User: The target is a minor tail protein, and the site is mostly small or polar side chains on strands and loops. How does an antibody grip a surface with so little hydrophobic bulk?

Target: MAVGRRFHSVTQRLTGAPVATGDTVVWRAPWPCRVTHIRAYRTGGAANAVNAKINSTNVLSANLTAGSSAFASGATDQTDDAGVGSGKMAAGDVLAFTVVSGDGTLLVLQADIEIDKDVTEL

Starting Fv: VH: QVQLKESGPGLVAPSQSLSITCTVSGFSLKHYQVSWIRQPPGKGLEWLGVIQGDGSAHYNSAFLSRLSISKDNSKSQVFLKMNSLQTDDTAIYYCVRVSNNGLDVWGAGTTVTVSS VL: DVLMTQTPLSLPVSLGDQASISCRSSQSLVGGGGYSLLEWYLQKPGQSPQLLIYKASNRFSGVPDRFSGSGSGTDFTLKINRVEAEDLGLYYCFQDIYLPWTFGGGTKLEIK

Here is the predicted structure of the unmutated complex.
């Protein structure tokens, strides 16, 4: 990801029979930023509920049911500068995807990330 | 503080459509899901469906052909529409906030009676 | 659909008794982190249901410690130590892991 872009994307593909529940560490933030959305797509089974964690704290205030014909999306509270559900990450914070439940056989997970600090004008 | 309030028609004739509005306060519909649940007189709770922050909805298959859930984030409103009402659709209808720990805040419910 | 079976359907008690309500699911409710994602709700007469227990054993905020949940997988129990008058009403177990989300049939806790 090039320096100076406002956005970053983290993705993970999980497979299983069904995909195992639990956490998968996917990213360590190199600078302050905000997870703006968690997105999830499933094939197989009937449903998956997902979330993500920054360190040990849930990213979404409500778990997201994965879509099966399109990605489903959950948004963080991007007006909150602190607190659970804001998506705020300090440098060094760890992002993990959480498979809460479900019976999907393929799960594609995405976190959209916006960089908070100003990019120095060029 | 978190609140949900249902507003519905009260009395509806058979074969007509039901429209109920849930007005929420103290939280954003972008960040939480809202579920609809009903309770017929003297009977248990029955899950109807849920709408997620992104506007996608999931329905109980028993109602799929006649049930629609939508929302307007800017008005903090969630809408339930049910077609082809029959007398056994008489119930209290609840809208409920869904969080990571379950159905944590319930509306007071609105009674809908289907009768000629 | 995940079938949620509650027993008993009616539970008459005297105030101060211990009460025990059972819920059995047709599928395992074990989810992320190894927790069983089972909830208990109380509906007092004339009121909306209220959340009591989540993740099988965690009391929701403001719920008295005389309420306890236990069990895992498919078999769950709600216990009330020393029933009080405010505890009377309908109790429901609920799962929201699998679509459609399903409630148990309910258990009425009432004075004998």
């Amino acid at each position: 990801m090039a320096v100076g872009r406002r956005f970053h994307s983290v993705t993970q593909r999980l497979t299983g029979a069904p995909v195992a529940t639990g956490d998968t560490v996917v990213w360590r933030a190199p600078w302050p930023c905000r997870v703006t959305h968690i997105r999830a797509y499933r094939t197989g089974g009937a449903a998956n509920a997902v979330n993500a964690k920054i360190n040990s704290t849930n990213v979404l205030s409500a778990n997201l049911t994965a879509g099966s014909s399109a990605f489903a999306s959950g948004a963080t509270d991007q007006t909150d500068d602190a607190g659970v559900g804001s998506g705020k990450m300090a440098a060094g914070d760890v992002l993990a995807f959480t498979v809460v439940s479900g019976d999907g056989t393929l799960l594609v997970l995405q976190a959209d990330i916006e960089i908070d600090k100003d990019v120095t004008e060029l | 503080q978190v609140q949900l309030k249902e507003s519905g028609p009260g009395l509806v004739a058979p074969s007509q459509s039901l429209s109920i509005t849930c007005t929420v306060s103290g939280f954003s519909l972008k960040h939480y899901q809202v579920s609809w649940i009903r309770q017929p007189p003297g009977k248990g709770l029955e899950w109807l469906g849920v709408i997620q922050g992104d506007g996608s909805a999931h329905y109980n298959s028993a109602f799929l052909s006649r049930l629609s859930i939508s929302k307007d984030n800017s008005k903090s409103q969630v809408f339930l529409k049910m077609n082809s009402l029959q007398t056994d659709d008489t119930a209290i209808y609840y809208c409920v906030r869904v969080s990571n720990n379950g159905l944590d805040v319930w509306g007071a419910g609105t009674t809908v009676t289907v009768s000629s | 659909d995940v079938l949620m079976t509650q027993t008993p359907l009616s539970l008459p008690v005297s105030l101060g008794d211990q009460a025990s309500i059972s819920c059995r699911s047709s599928q395992s409710l074990v989810g992320g982190g190894g927790y069983s994602l089972l909830e208990w709700y109380l509906q007092k007469p004339g009121q909306s249901p209220q959340l009591l227990i989540y993740k099988a054993s965690n009391r929701f905020s403001g719920v008295p410690d005389r309420f306890s949940g236990s069990g895992s997988g498919t078999d769950f129990t709600l216990k009330i130590n020393r029933v009080e008058a405010e505890d009377l009403g309908l109790y429901y177990c609920f799962q929201d892991i699998y679509l459609p989300w399903t409630f148990g049939g309910g258990t009425k806790l009432e004075i004998k």

Advisor: It starts with hydrogen bonds to the target's backbone, mostly from the heavy chain, and packing from both chains. Every structure and binding outcome here is computed, not measured. H: and L: mark the binder's heavy and light chains, and target residues have no prefix. Numbering runs sequentially along each chain rather than by an antibody scheme.

User: In your view, is H:Asp54Tyr a gain or a loss for binding?

Advisor: A large predicted loss. In CDR-H2, H:Asp54 lies against Ala72 and Ser73 and hydrogen-bonds to the Ser73 backbone. The tyrosine design has no reliable pose, so its contacts are unknown, but a bulky ring may not fit where the short carboxylate does. The starting design remains the baseline.

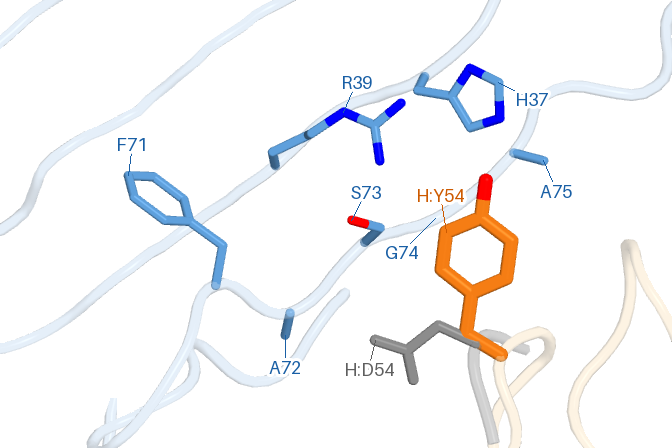
H:Asp54Tyr near Ala72 and Ser73, with the old side chain gray, the new one orange and target residues blue. Dashes in these pictures mark polar contacts in a single prediction; the text follows the consensus of the predictions, so the two can differ.

User: Does H:Gln52Glu leave the target bound more firmly than the baseline does?

Advisor: No, far less firmly in the prediction. H:Gln52, also in CDR-H2, rests on Thr65 and hydrogen-bonds to its backbone. Glutamate has nearly the same shape, but adds a charge and cannot donate a hydrogen bond. Either difference could explain why this design finds no dependable pose.

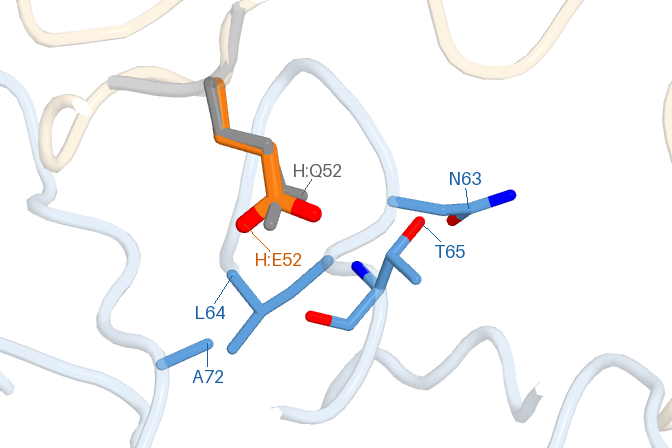
H:Gln52Glu laid onto the baseline pose, near Asn63, Leu64 and Thr65.

User: L:Leu99Val: good idea or bad idea for binding?

Advisor: Bad idea; predicted binding drops sharply. L:Leu99 in CDR-L3 touches Ala47, and with valine the complex becomes uncertain. Valine is still hydrophobic, but it is shorter and branches nearer the backbone, so it may not reach that small methyl group.

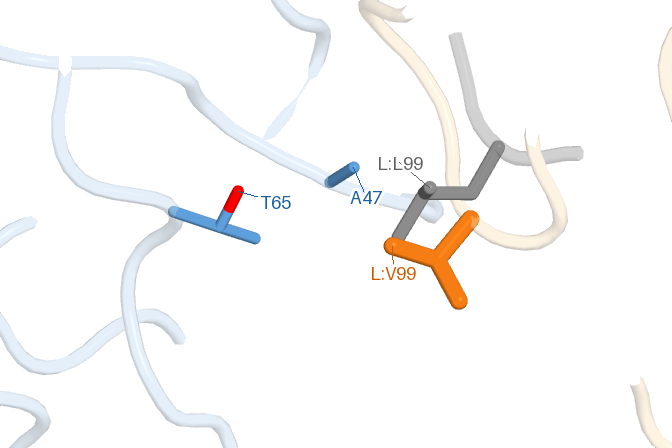
L:Leu99Val beside Ala47 and Thr65.

User: Say whether H:Asp54Glu hurts or helps binding.

Advisor: It hurts modelled binding badly, leaving no trustworthy pose. Glutamate keeps the charge and adds only a methylene, so negative charge alone is not enough. The bond to the Ser73 backbone probably depends on aspartate's shorter reach.

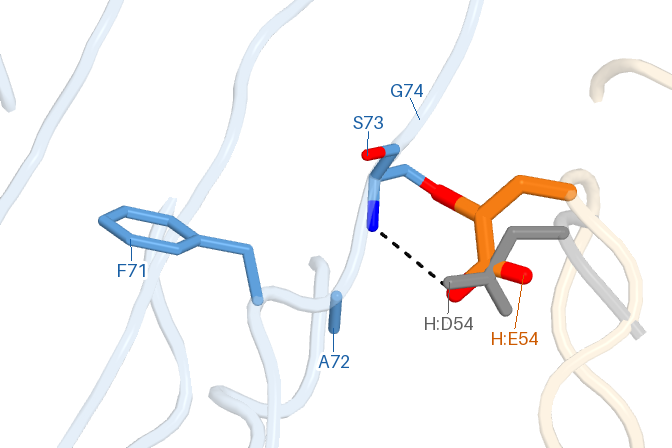
H:Asp54Glu with Phe71, Ala72, Ser73 and Gly74.

User: Does L:Gly32Tyr give better affinity than the baseline has?

Advisor: Yes, better predicted affinity, and this design becomes the baseline. The glycine in CDR-L1 offers only a backbone-to-backbone hydrogen bond with Val100. Tyrosine keeps it, packs against Gly22, Asp23, Thr98 and Val100, and hydrogen-bonds to Asp23 and Lys53. A ring tipped with a hydroxyl seems well suited to this mix of nonpolar and charged groups. Elsewhere, L:Tyr98 gains contact with Asp103, while H:Asn100 loses its hydrogen bond to Asn51.

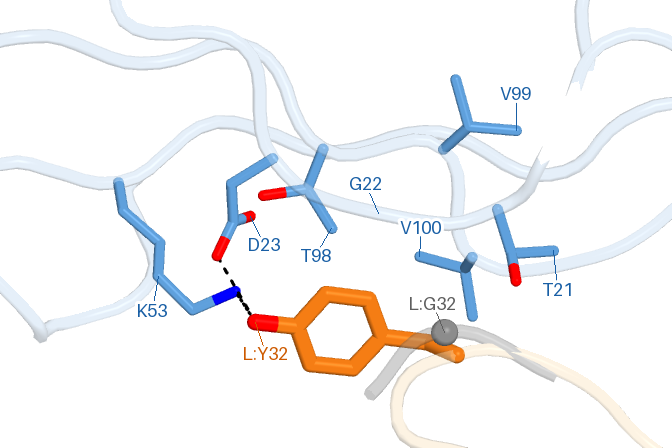
L:Gly32Tyr among Gly22, Asp23, Lys53, Thr98 and Val100.

User: Does H:Asp54Met represent an improvement in binding?

Advisor: No, a large computed regression, with no convincing pose. In the baseline, the aspartate still touches Ser73 and bonds to its backbone. Methionine is flexible, but longer and poor at hydrogen bonding. Together with tyrosine and glutamate, it suggests that this position needs a short polar group.

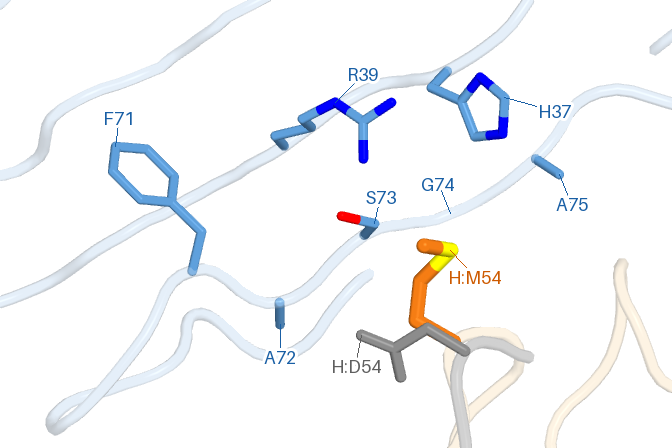
H:Asp54Met superimposed on the baseline pose, near Ala72, Ser73 and Gly74.

User: Would you call L:Asp96Asn a gain or a loss?

Advisor: A predicted gain, and it joins L:Gly32Tyr in the baseline. Neither residue at this CDR-L3 position makes lasting contact with the target, so contacts do not explain the result. Removing the charge might influence the loop's shape or electrostatics, but that is conjecture.

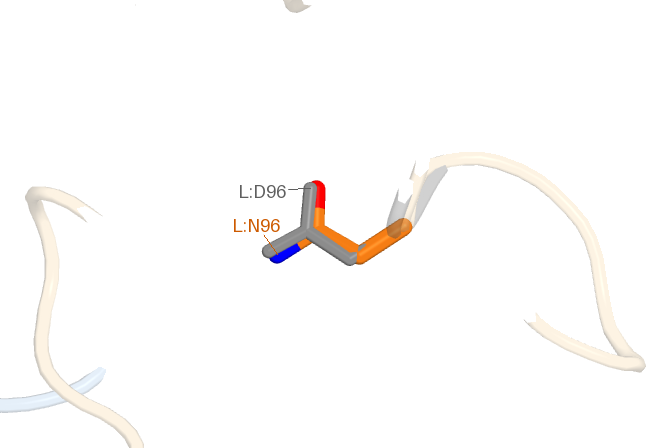
L:Asp96Asn, with no target residue close enough to be drawn.

User: Is the target held more firmly with L:Leu99Phe?

Advisor: Yes, more firmly as modelled, so this change is carried forward too. Phenylalanine retains leucine's contact with Ala47 and also reaches Thr65, which H:Gln52 and H:His58 touch as well. The order of valine, leucine and phenylalanine suggests a gap that a larger hydrophobic side chain fills better.

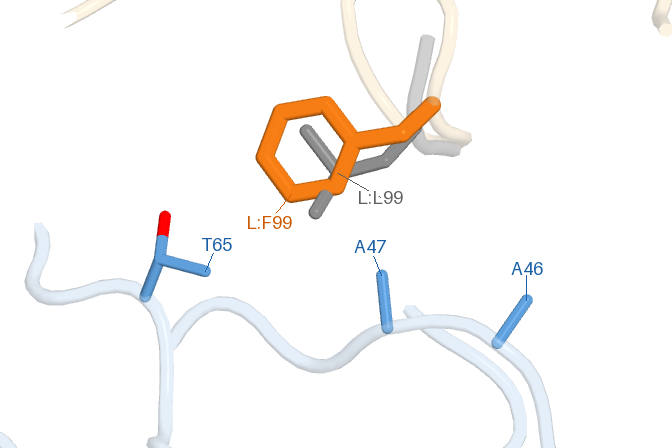
L:Leu99Phe beside Ala46, Ala47 and Thr65.

User: What about H:Gln52Ser, good idea or bad?

Advisor: Bad idea; expected binding falls steeply, and the pose is unresolved. Serine can donate a hydrogen bond, but is probably too short to replace glutamine against Thr65 and its backbone. Since glutamate has the length and also loses, both reach and a neutral amide appear to matter.

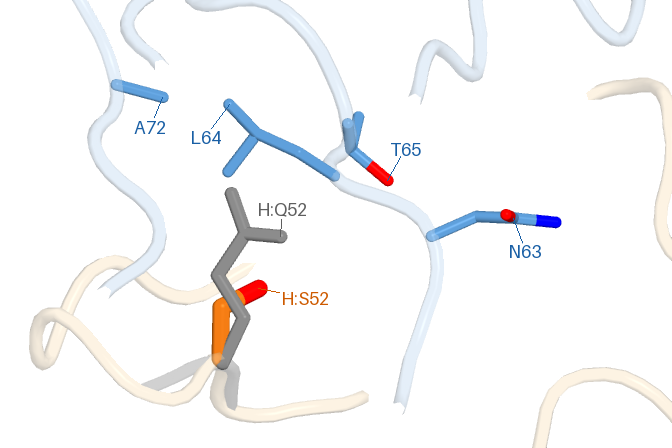
H:Gln52Ser laid onto the baseline pose, near Asn63, Leu64 and Thr65.

User: Tell me whether L:Gly31Lys helps or hurts.

Advisor: It hurts predicted binding severely. L:Gly31 in CDR-L1 only grazes Thr21 and Val100, and the lysine design cannot be placed with confidence. Such faint contacts explain little. There may be no room for a long charged side chain, or the loop may need backbone angles that glycine adopts most easily.

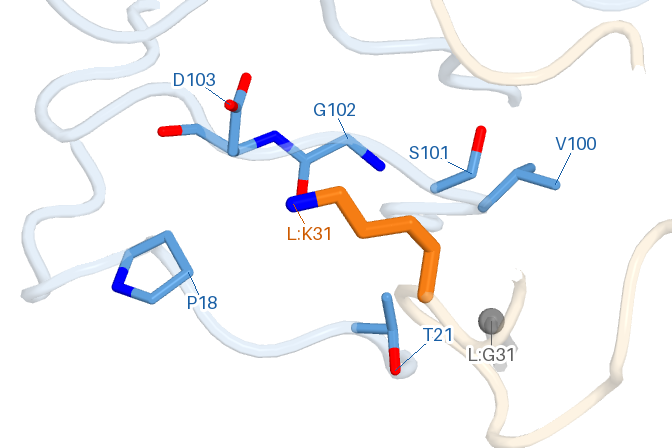
L:Gly31Lys overlaid on the baseline pose, near Thr21, Val100 and Asp103.

User: Does L:Gly31Arg beat the baseline on affinity?

Advisor: No, computed affinity is far poorer, again without a credible pose. Arginine offers more hydrogen-bonding options than lysine, but is likewise long and positive. These designs cannot tell us whether bulk beside Thr21 and Val100, charge or lost flexibility is responsible.

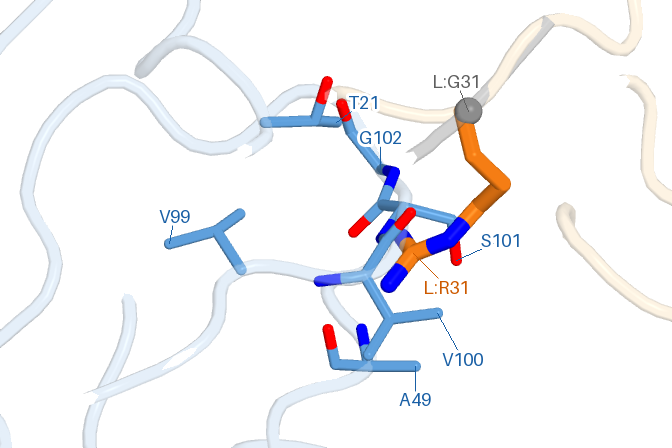
L:Gly31Arg overlaid on the baseline pose, near Thr21, Val100 and Ser101.

User: Is H:His31Phe an improvement?

Advisor: No; predicted binding is about the same, and the baseline keeps histidine. In CDR-H1, H:His31 sits against Ala75 and Asp77. Phenylalanine touches both and adds Thr76, to no clear benefit. Either flat ring seems able to cover this patch.

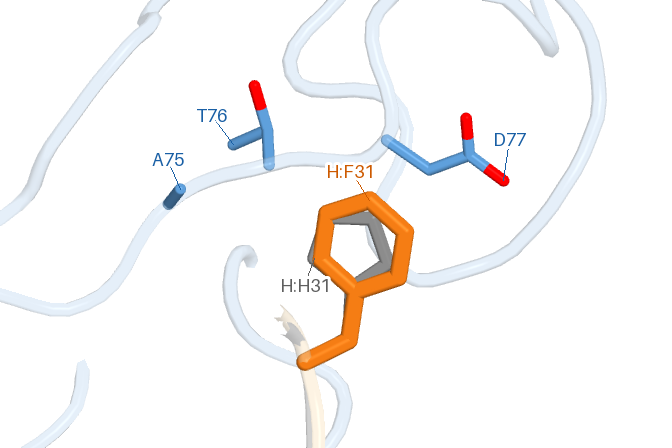
H:His31Phe alongside Ala75, Thr76 and Asp77.

User: Is H:Asn100Ser a gain or a loss, as you see it?

Advisor: A heavy loss in the prediction. From CDR-H3, H:Asn100 hydrogen-bonds to the backbones of Leu60, Ser61 and Asn63, bonds to the Asn63 side chain, and rests on Ala62. Serine makes only a backbone-to-backbone bond with Ser61, and the pose shifts. An amide both donates and accepts over a wider span than a short hydroxyl, which probably lets it anchor this loop.

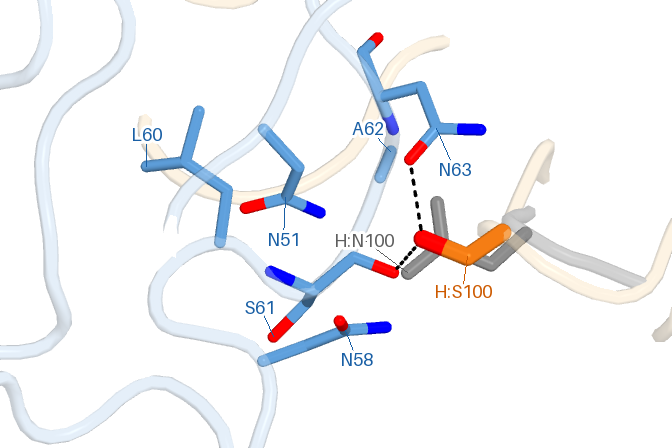
H:Asn100Ser with Leu60, Ser61, Ala62 and Asn63.

User: Does L:Ile97Met leave the target bound more firmly?

Advisor: No, about as firmly in the model, so isoleucine stays. Both residues at this CDR-L3 position lie against Ser101, and methionine adds a backbone-to-backbone bond with Gly102. Elsewhere, H:Asp54 regains contact with Ala72 and L:Gly31 gains a backbone hydrogen bond to Thr21. The added contacts bring no evident advantage; the cost of ordering a flexible methionine may offset them.

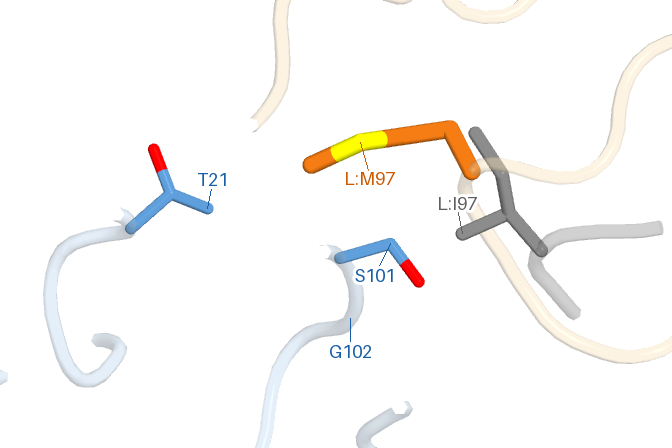
L:Ile97Met near Thr21, Ser101 and Gly102.

User: Which design is best overall?

Advisor: L:Gly32Tyr + L:Asp96Asn + L:Leu99Phe, which is predicted to bind far better than the start and has a confidently modelled interface.

Final Fv: VH: QVQLKESGPGLVAPSQSLSITCTVSGFSLKHYQVSWIRQPPGKGLEWLGVIQGDGSAHYNSAFLSRLSISKDNSKSQVFLKMNSLQTDDTAIYYCVRVSNNGLDVWGAGTTVTVSS VL: DVLMTQTPLSLPVSLGDQASISCRSSQSLVGYGGYSLLEWYLQKPGQSPQLLIYKASNRFSGVPDRFSGSGSGTDFTLKINRVEAEDLGLYYCFQNIYFPWTFGGGTKLEIK

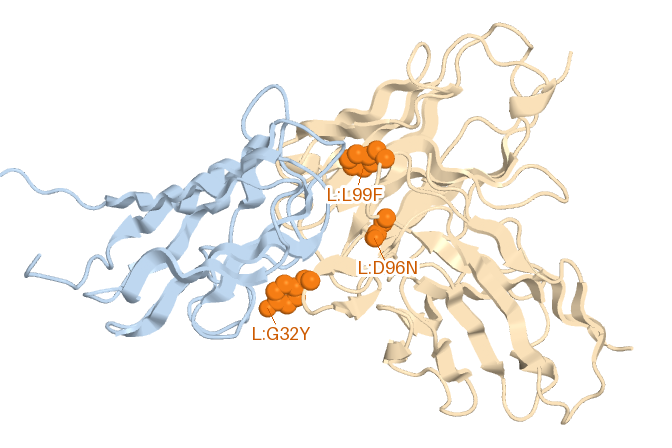
The whole final complex, with the target pale blue, the binder pale orange and side chains that differ from the start as orange spheres.

User: What does this target want from a binder?

Advisor: On the heavy chain, the predictions favor polar side chains sized to meet the target's backbone: H:Asn100 along Leu60 to Asn63, H:Gln52 at Thr65 and H:Asp54 at Ser73. H:Tyr32, H:Gln33 and H:His58 also make contact, though no change tests them.

On the light chain, they favor aromatic rings where there is surface to reach: L:Tyr32 by Asp23, Lys53 and Val100, and L:Phe99 across Ala47 and Thr65. They also prefer neutral L:Asn96 to aspartate. H:His31 tolerates phenylalanine and L:Ile97 tolerates methionine, without benefit.

They argue against lengthening H:Asp54, charging or shortening H:Gln52, shrinking H:Asn100 or L:Phe99, and replacing L:Gly31 with a long, positively charged side chain.